Tuning a nanobody against a fish CARD protein

The starting design was a 113-residue nanobody set against a helical surface of a CARD domain-containing protein from Myripristis murdjan. The structures and binding effects described here may be plausible, but all were computed and none measured.

Target sequence: MPADERLRAVRTEFIERVSGPVLSSLLLQLRALNVINSREEETVKDVTPRPDKATKLIDMVINKGQEASSHMITILCELDEFLSAHLGLRDRR

Starting nanobody: EVQLVESGGGVVQPGGSLRLSCVASRINFRRRNMAWYRQTPGNQRDWLATIFRSGLLIYADSVKGRFTVSRDNAKNTVYLQMNSLRPEDTALYYCRDLTDDYWGQGTLVTVSS

A model of the two together, with the target as the first chain:
Amino acid sequence: MPADERLRAVRTEFIERVSGPVLSSLLLQLRALNVINSREEETVKDVTPRPDKATKLIDMVINKGQEASSHMITILCELDEFLSAHLGLRDRR
Amino acid sequence: EVQLVESGGGVVQPGGSLRLSCVASRINFRRRNMAWYRQTPGNQRDWLATIFRSGLLIYADSVKGRFTVSRDNAKNTVYLQMNSLRPEDTALYYCRDLTDDYWGQGTLVTVSS
């Protein structure tokens, strides 16, 4: 399953469960990898409440396609192993 | 109580090198994602690099090629090797546990002739 389809499948649960600290770290690392640019980072950074911020970020990444979505999955698995396992996003093997 | 203690800061000439250490206590260090930041007076802390628990590394463009991060899980320590130091690298350097958002107190690096 392509990475953007994997993110789309878990979208609602990700939005509901992701913590503020994990979400902020995810944003930082996606910017550092140039998955998102400075302007895109600013449009997400100050969004409140937390579920709206999570929505903005995951939809932006999904809309960027498979490669961007693959980066997000990799980073999320590093940042929050329990959530990523719960979402079924850990390594396919 | 969780503690992160940075050390290794000091005064060094431009072009010099320093190795910073951050020793963690009272956490399961092996499972932690760690980062280095720096701060100049009156400014926000700038992110420099992240080392994930898997060993994956991400660097800020401003330090890529000059700074190297490593970790030693047996010693509960993350390191920042800083080479080719410049006066603009003068700052207070912090380590951070990204997993539970803990910060150290910082160690001062001064790059001056």

Residues are numbered sequentially along each chain, without an antibody numbering scheme. In the nanobody's CDR2, F52 lay against target Q29, E78 and L79, while T50 and S54 hydrogen-bonded to target Q29 and E78, respectively. Framework residue W47 covered target L28 and A32, and binder R31 and R53 formed salt bridges with target E81. Each trial modified the template, meaning the best design so far.

Trial 1 combined R31Y, F52Y, R53N and I58F, replacing both salt-bridging arginines, the CDR2 phenylalanine and an isoleucine that touched target L33. Predicted affinity fell sharply. No reliable pose emerged, and although the lost charge pairs may have mattered, no single mutation can be blamed.

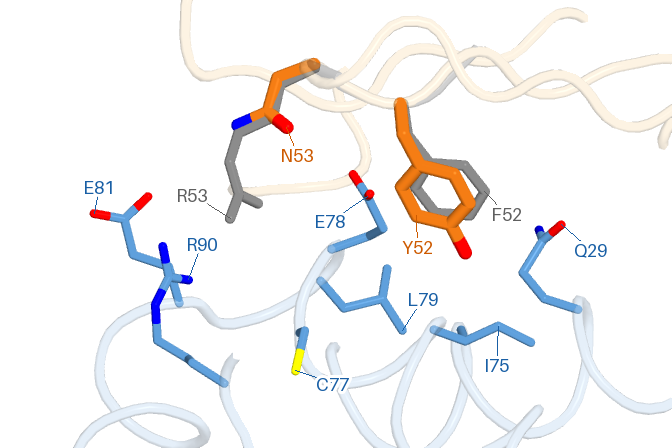
F52Y and R53N overlaid on the earlier pose near target Q29, E78, L79 and E81, with old side chains gray, new ones orange and target residues blue. In every panel, a dashed line is a polar contact in that particular model; only those that persist from model to model count as bonds in the text.

Trial 2 made N33P in CDR1, where the asparagine had hydrogen-bonded to the backbone of target E78. This was predicted to improve binding greatly, and it became the template. The proline rested on target L79, and new backbone hydrogen bonds linked binder S54 to target E78 and binder L98 to target S25. Its nonpolar ring probably suited the leucine and may also have steadied the loop.

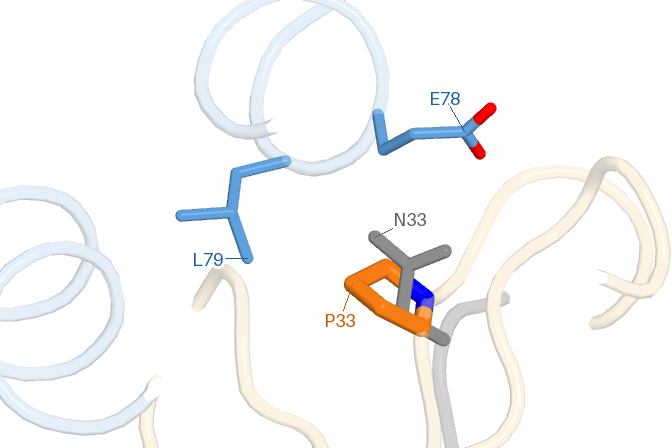
N33P beside target E78 and L79.

Trial 3 tried D101T in CDR3, at an aspartate lying against target P21. The mutation was predicted to be advantageous and was kept. Threonine preserved that contact, while binder T99 gained packing on target V22 and lost a hydrogen bond to the backbone of target L79. These exchanges do not clearly explain the gain.

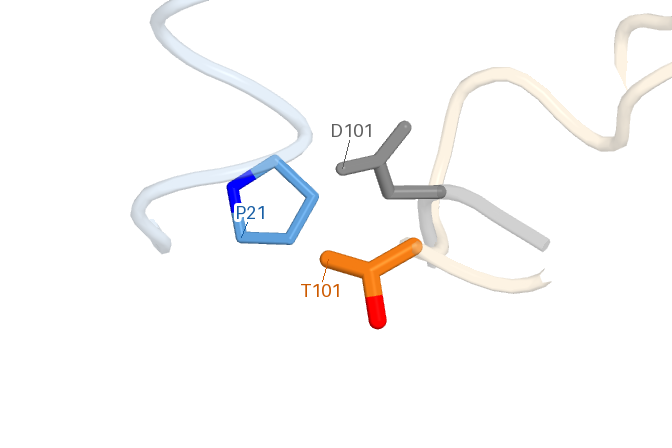
D101T next to target P21.

Trial 4 introduced T50L, replacing a threonine that both touched and hydrogen-bonded to target Q29. The variant was predicted to bind much more weakly. It had no dependable pose, possibly because leucine lacks the hydroxyl needed to pair with the glutamine's amide.

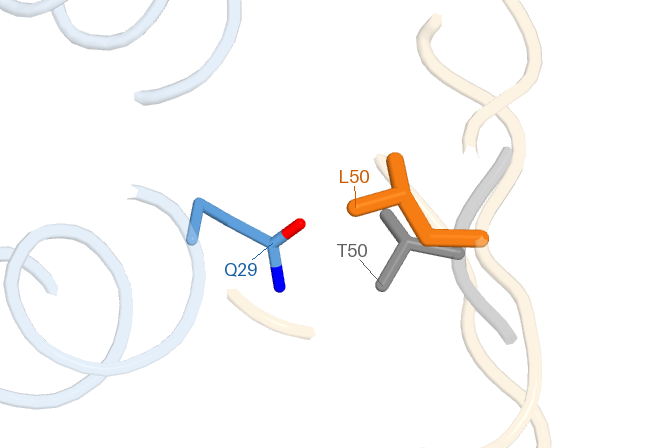
T50L with target Q29.

Trial 5 changed the same partner of target Q29 with T50F. This was predicted to be highly damaging. The placement was again uncertain. Both replacements were larger and nonpolar, suggesting that the site needed the hydrogen bond, a small side chain, or both.

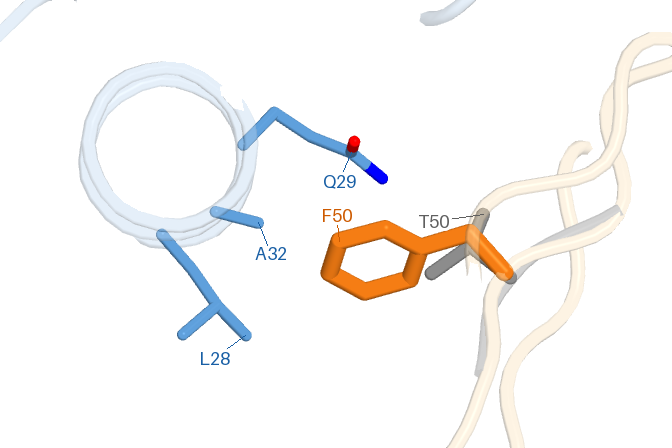
T50F near target L28, Q29 and A32.

Trial 6 made I58V, shortening a CDR2 side chain that now touched target Q29 and L33. Predicted affinity fell, so isoleucine stayed. Valine reached target A32 and L33 but no longer Q29, so isoleucine's extra carbon may have filled this space better.

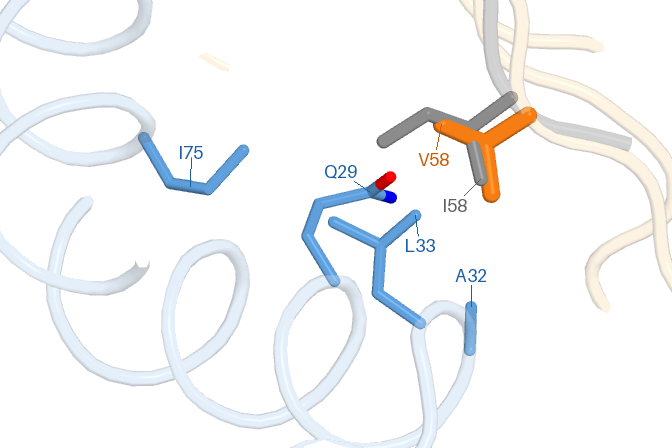
I58V among target Q29, A32, L33 and I75.

Trial 7 reversed a charge with R53E. The arginine had paired with target E81, though it also lay near the positive target R90. The mutation was predicted to impair binding severely. The nanobody adopted a different pose in which the glutamate had no lasting contact, perhaps because target E78 and E81 repelled it.

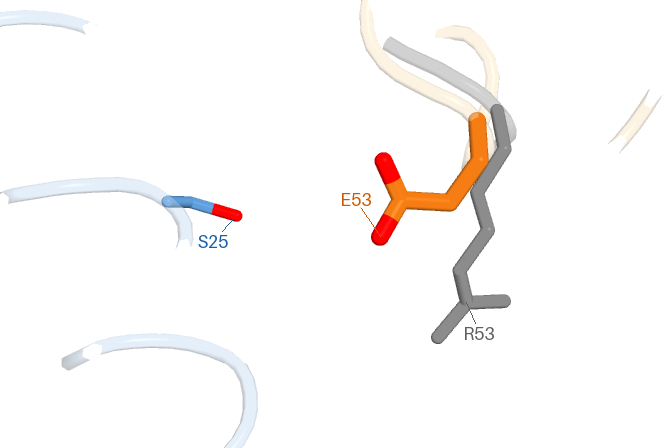
R53E and target S25, with the old binder overlaid on the new pose.

Trial 8 tested F52V, at a ring nestled among target Q29, I75, E78 and L79. Predicted affinity dropped steeply. The variant could not be placed with confidence, and valine was probably too short to span that patch.

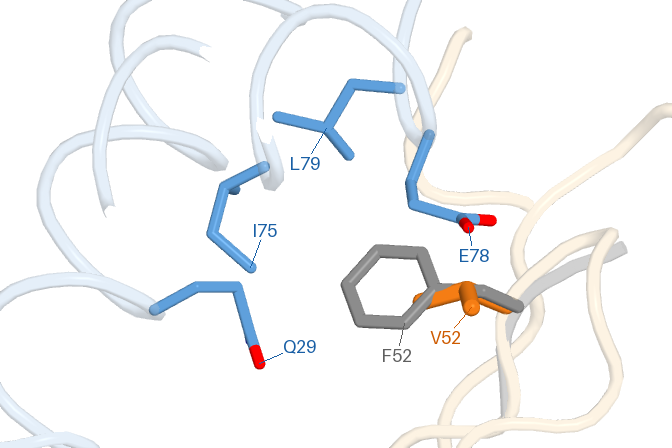
F52V overlaid on the earlier pose, with target Q29, I75, E78 and L79.

Trial 9 combined R31I, L56Y, L98M and T101D, the last restoring the original aspartate. Binder R31 had paired with target E81, and L56 had only grazed target I75 and E78. In CDR3, L98 had touched target L79 and bonded through its backbone to target S25, while T101 lay on target P21. Predicted affinity rose, and all four mutations entered the template.

The pose shifted. Binder Y56 lay against target T74 and E78, M98 kept the backbone bond and reached target L28 and Q29, and D101 met target L28. Binder T99 gained contact with target P21 and a hydrogen bond to target S25. The new I31 had no stable partner, and both salt bridges to target E81 disappeared. Better packing plausibly outweighed their loss, but the credit belongs to the set.

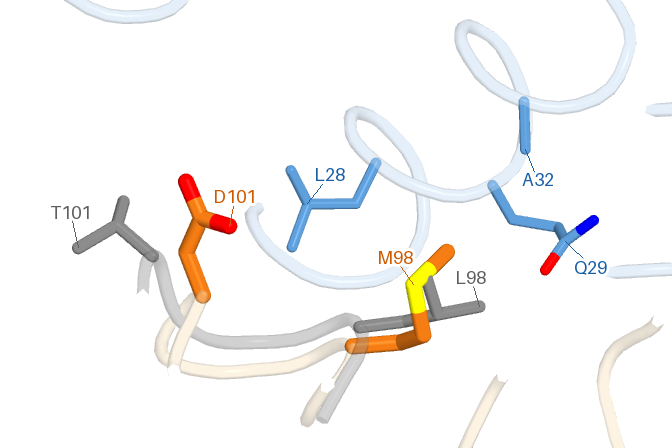
L98M and T101D near target L28, Q29 and A32, with the old binder overlaid on the new pose.

Trial 10 made R32S, Y56L, L57I and M98L. Binder R32 and L57 had no persistent contacts, whereas Y56 touched target T74 and E78, and M98 touched target L28 and Q29. The variant was predicted to bind far more weakly. The restored leucines lost target T74 and Q29, and binder F52 lost target I75. This hints that the longer side chains mattered, though the other two mutations may have contributed.

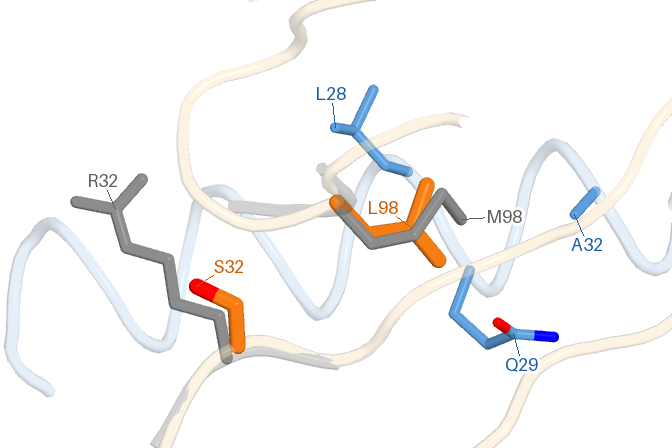
M98L and R32S, shown with target L28, Q29 and A32.

Trial 11 brought together P33A, R53S, S54N and D101P. In that order, the old residues had rested on target L79, brushed E78, hydrogen-bonded to E78 and touched L28. The set was predicted to be very damaging. With all three loops altered and no trustworthy pose, the cause remained unclear.

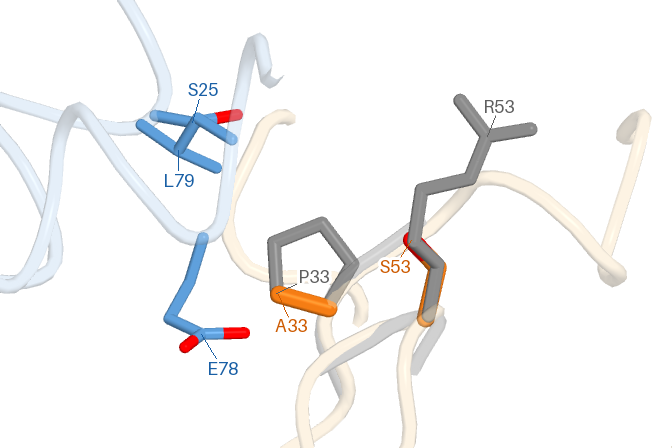
P33A and R53S overlaid on the earlier pose, with target S25, E78 and L79.

Trial 12 used F52K to put a charge where the ring had met target Q29, I75, E78 and L79. Predicted affinity fell heavily. In a shifted pose, the lysine touched target L33 instead, and binder P33 left target L79. As with valine, the likely problem was the loss of a broad nonpolar face.

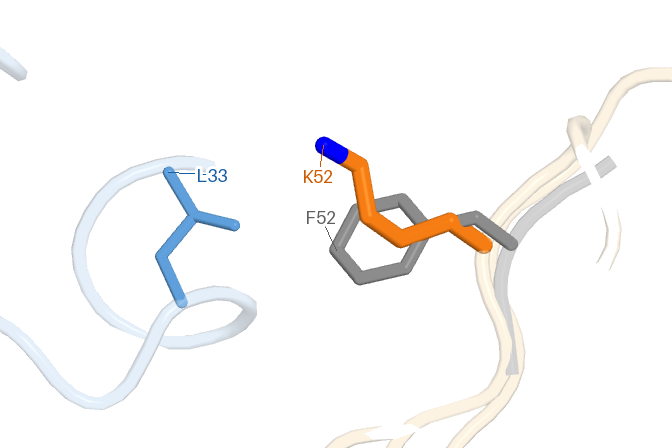
F52K and target L33, with the old binder overlaid on the new pose.

Trial 13 made Y56F, removing the hydroxyl from the ring beside target T74 and E78. This was predicted to be tolerated, with essentially no change, and the template kept tyrosine. Phenylalanine made the same contacts, suggesting that the ring mattered more than the hydroxyl.

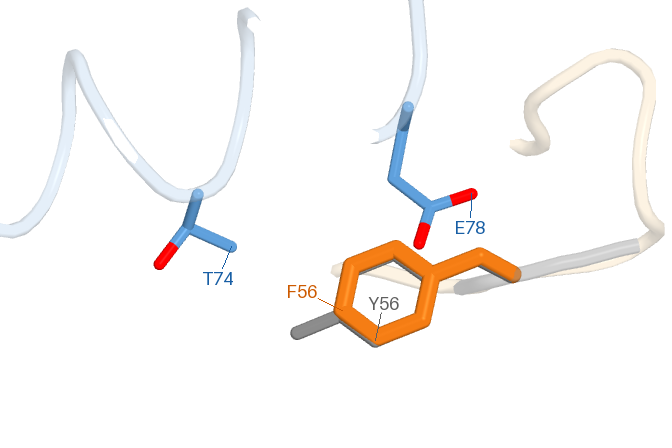
Y56F beside target T74 and E78.

Trial 14 combined P33G, F52L, S54G and R96F. Binder P33 had touched target L79, F52 had covered the patch around it, S54 had bonded to target E78, and R96 had skimmed target L28. The combination was predicted to impair binding greatly. No convincing pose was found. Two glycines may have loosened the loops, compounding the loss of the ring at position 52.

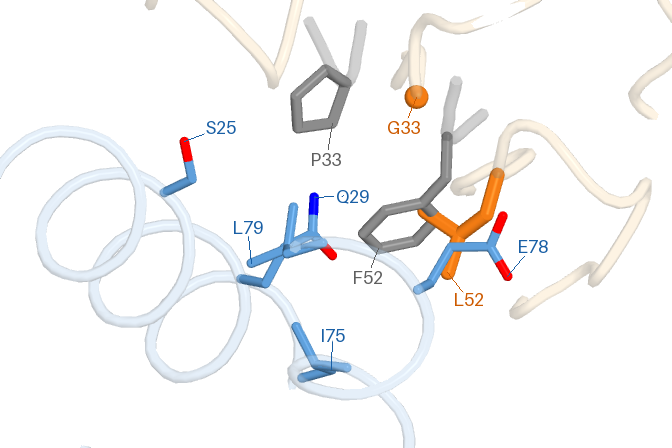
F52L and P33G with target S25, Q29, I75, E78 and L79.

Trial 15 introduced T50D, S54D, Y56K and D101I. The first two replaced hydrogen-bond partners of target Q29 and E78, the third the ring on target T74 and E78, and the fourth a contact with target L28. Predicted affinity fell a long way. The pose was unresolved, and an acid placed beside target E78 is one of several possible causes.

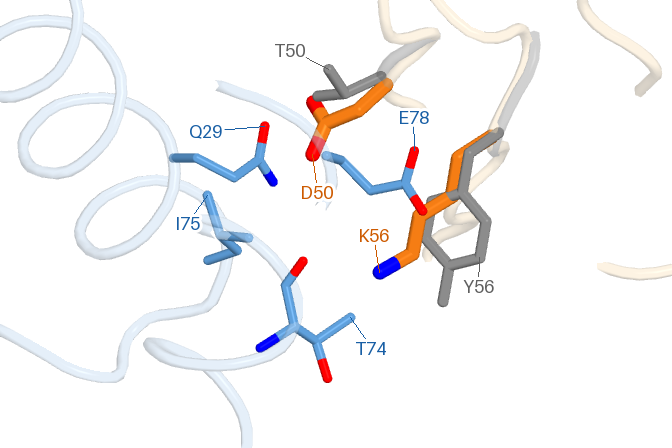
T50D and Y56K overlaid on the earlier pose, with target Q29, T74, I75 and E78.

Trial 16 tried D101W, enlarging the residue that lay against target L28. The variant was predicted to bind much more weakly. Tryptophan touched target P21 and S24 and hydrogen-bonded to target S25 and the P21 backbone. However, the pose shifted, parting binder W47, F52 and M98 from target L33, I75 and Q29, respectively. Accommodating the bulky ring seemingly cost more than the new contacts returned.

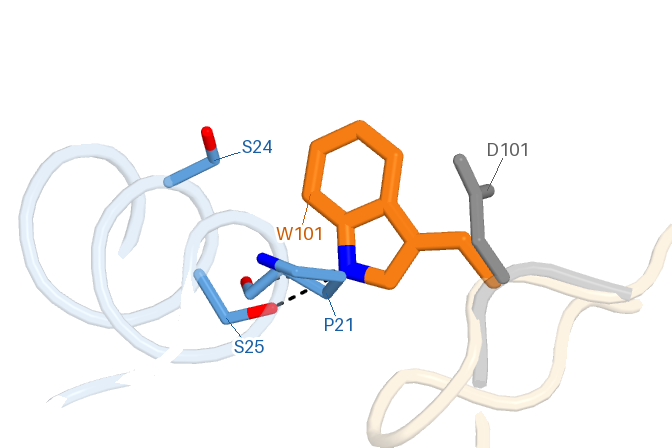
D101W near target P21, S24 and S25, with the old binder overlaid on the new pose.

Trial 17 made M98N, where methionine had stretched across target L28 and Q29 and bonded through its backbone to target S25. This was predicted to be strongly damaging. Asparagine retained the backbone bond but lost the packing, and binder D101 also left target L28. A short polar side chain was probably a poor cover for that leucine.

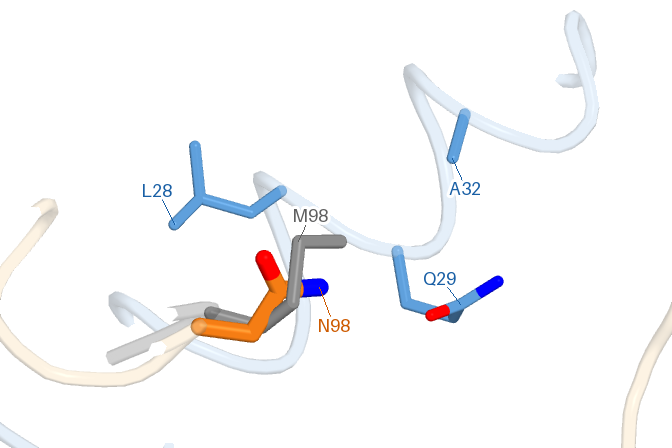
M98N near target L28, Q29 and A32.

The best design overall came from trial 9 and was predicted to bind far more tightly than the start. It carried R31I, N33P, L56Y and L98M, with position 101 back at aspartate.

Final nanobody: EVQLVESGGGVVQPGGSLRLSCVASRINFRIRPMAWYRQTPGNQRDWLATIFRSGYLIYADSVKGRFTVSRDNAKNTVYLQMNSLRPEDTALYYCRDMTDDYWGQGTLVTVSS

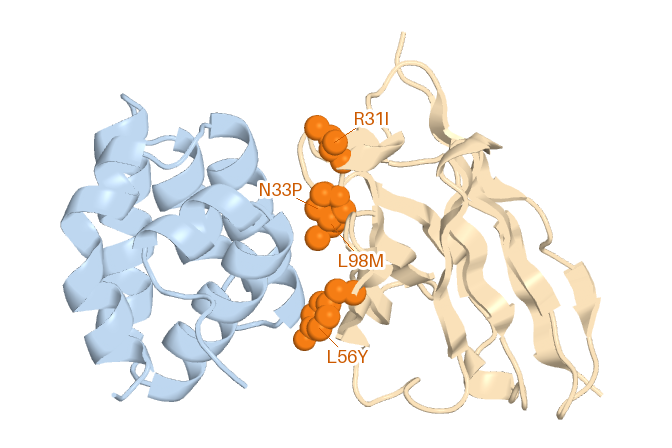
The final complex, with the target pale blue, the binder pale orange and side chains that differ from the start as orange spheres.

Against this target, the predictions favor nonpolar packing on the helices, supported by small hydrogen-bonding side chains. They favor proline at binder position 33 against target L79, phenylalanine at 52 across target Q29, I75, E78 and L79, and tyrosine or phenylalanine at 56 beside target T74. They also favor a long nonpolar side chain such as methionine at 98 over target L28 and Q29, and isoleucine over valine at 58, while binder W47 covers target A32 and L33. Binder T50, S54 and T99 supply hydrogen bonds to target Q29, E78 and S25, respectively.

The predictions disfavor nonpolar bulk at binder position 50, loss of the ring at 52, glutamate at 53, a short polar residue at 98 and tryptophan at 101. Salt bridges to target E81 appeared dispensable once the surrounding packing had changed.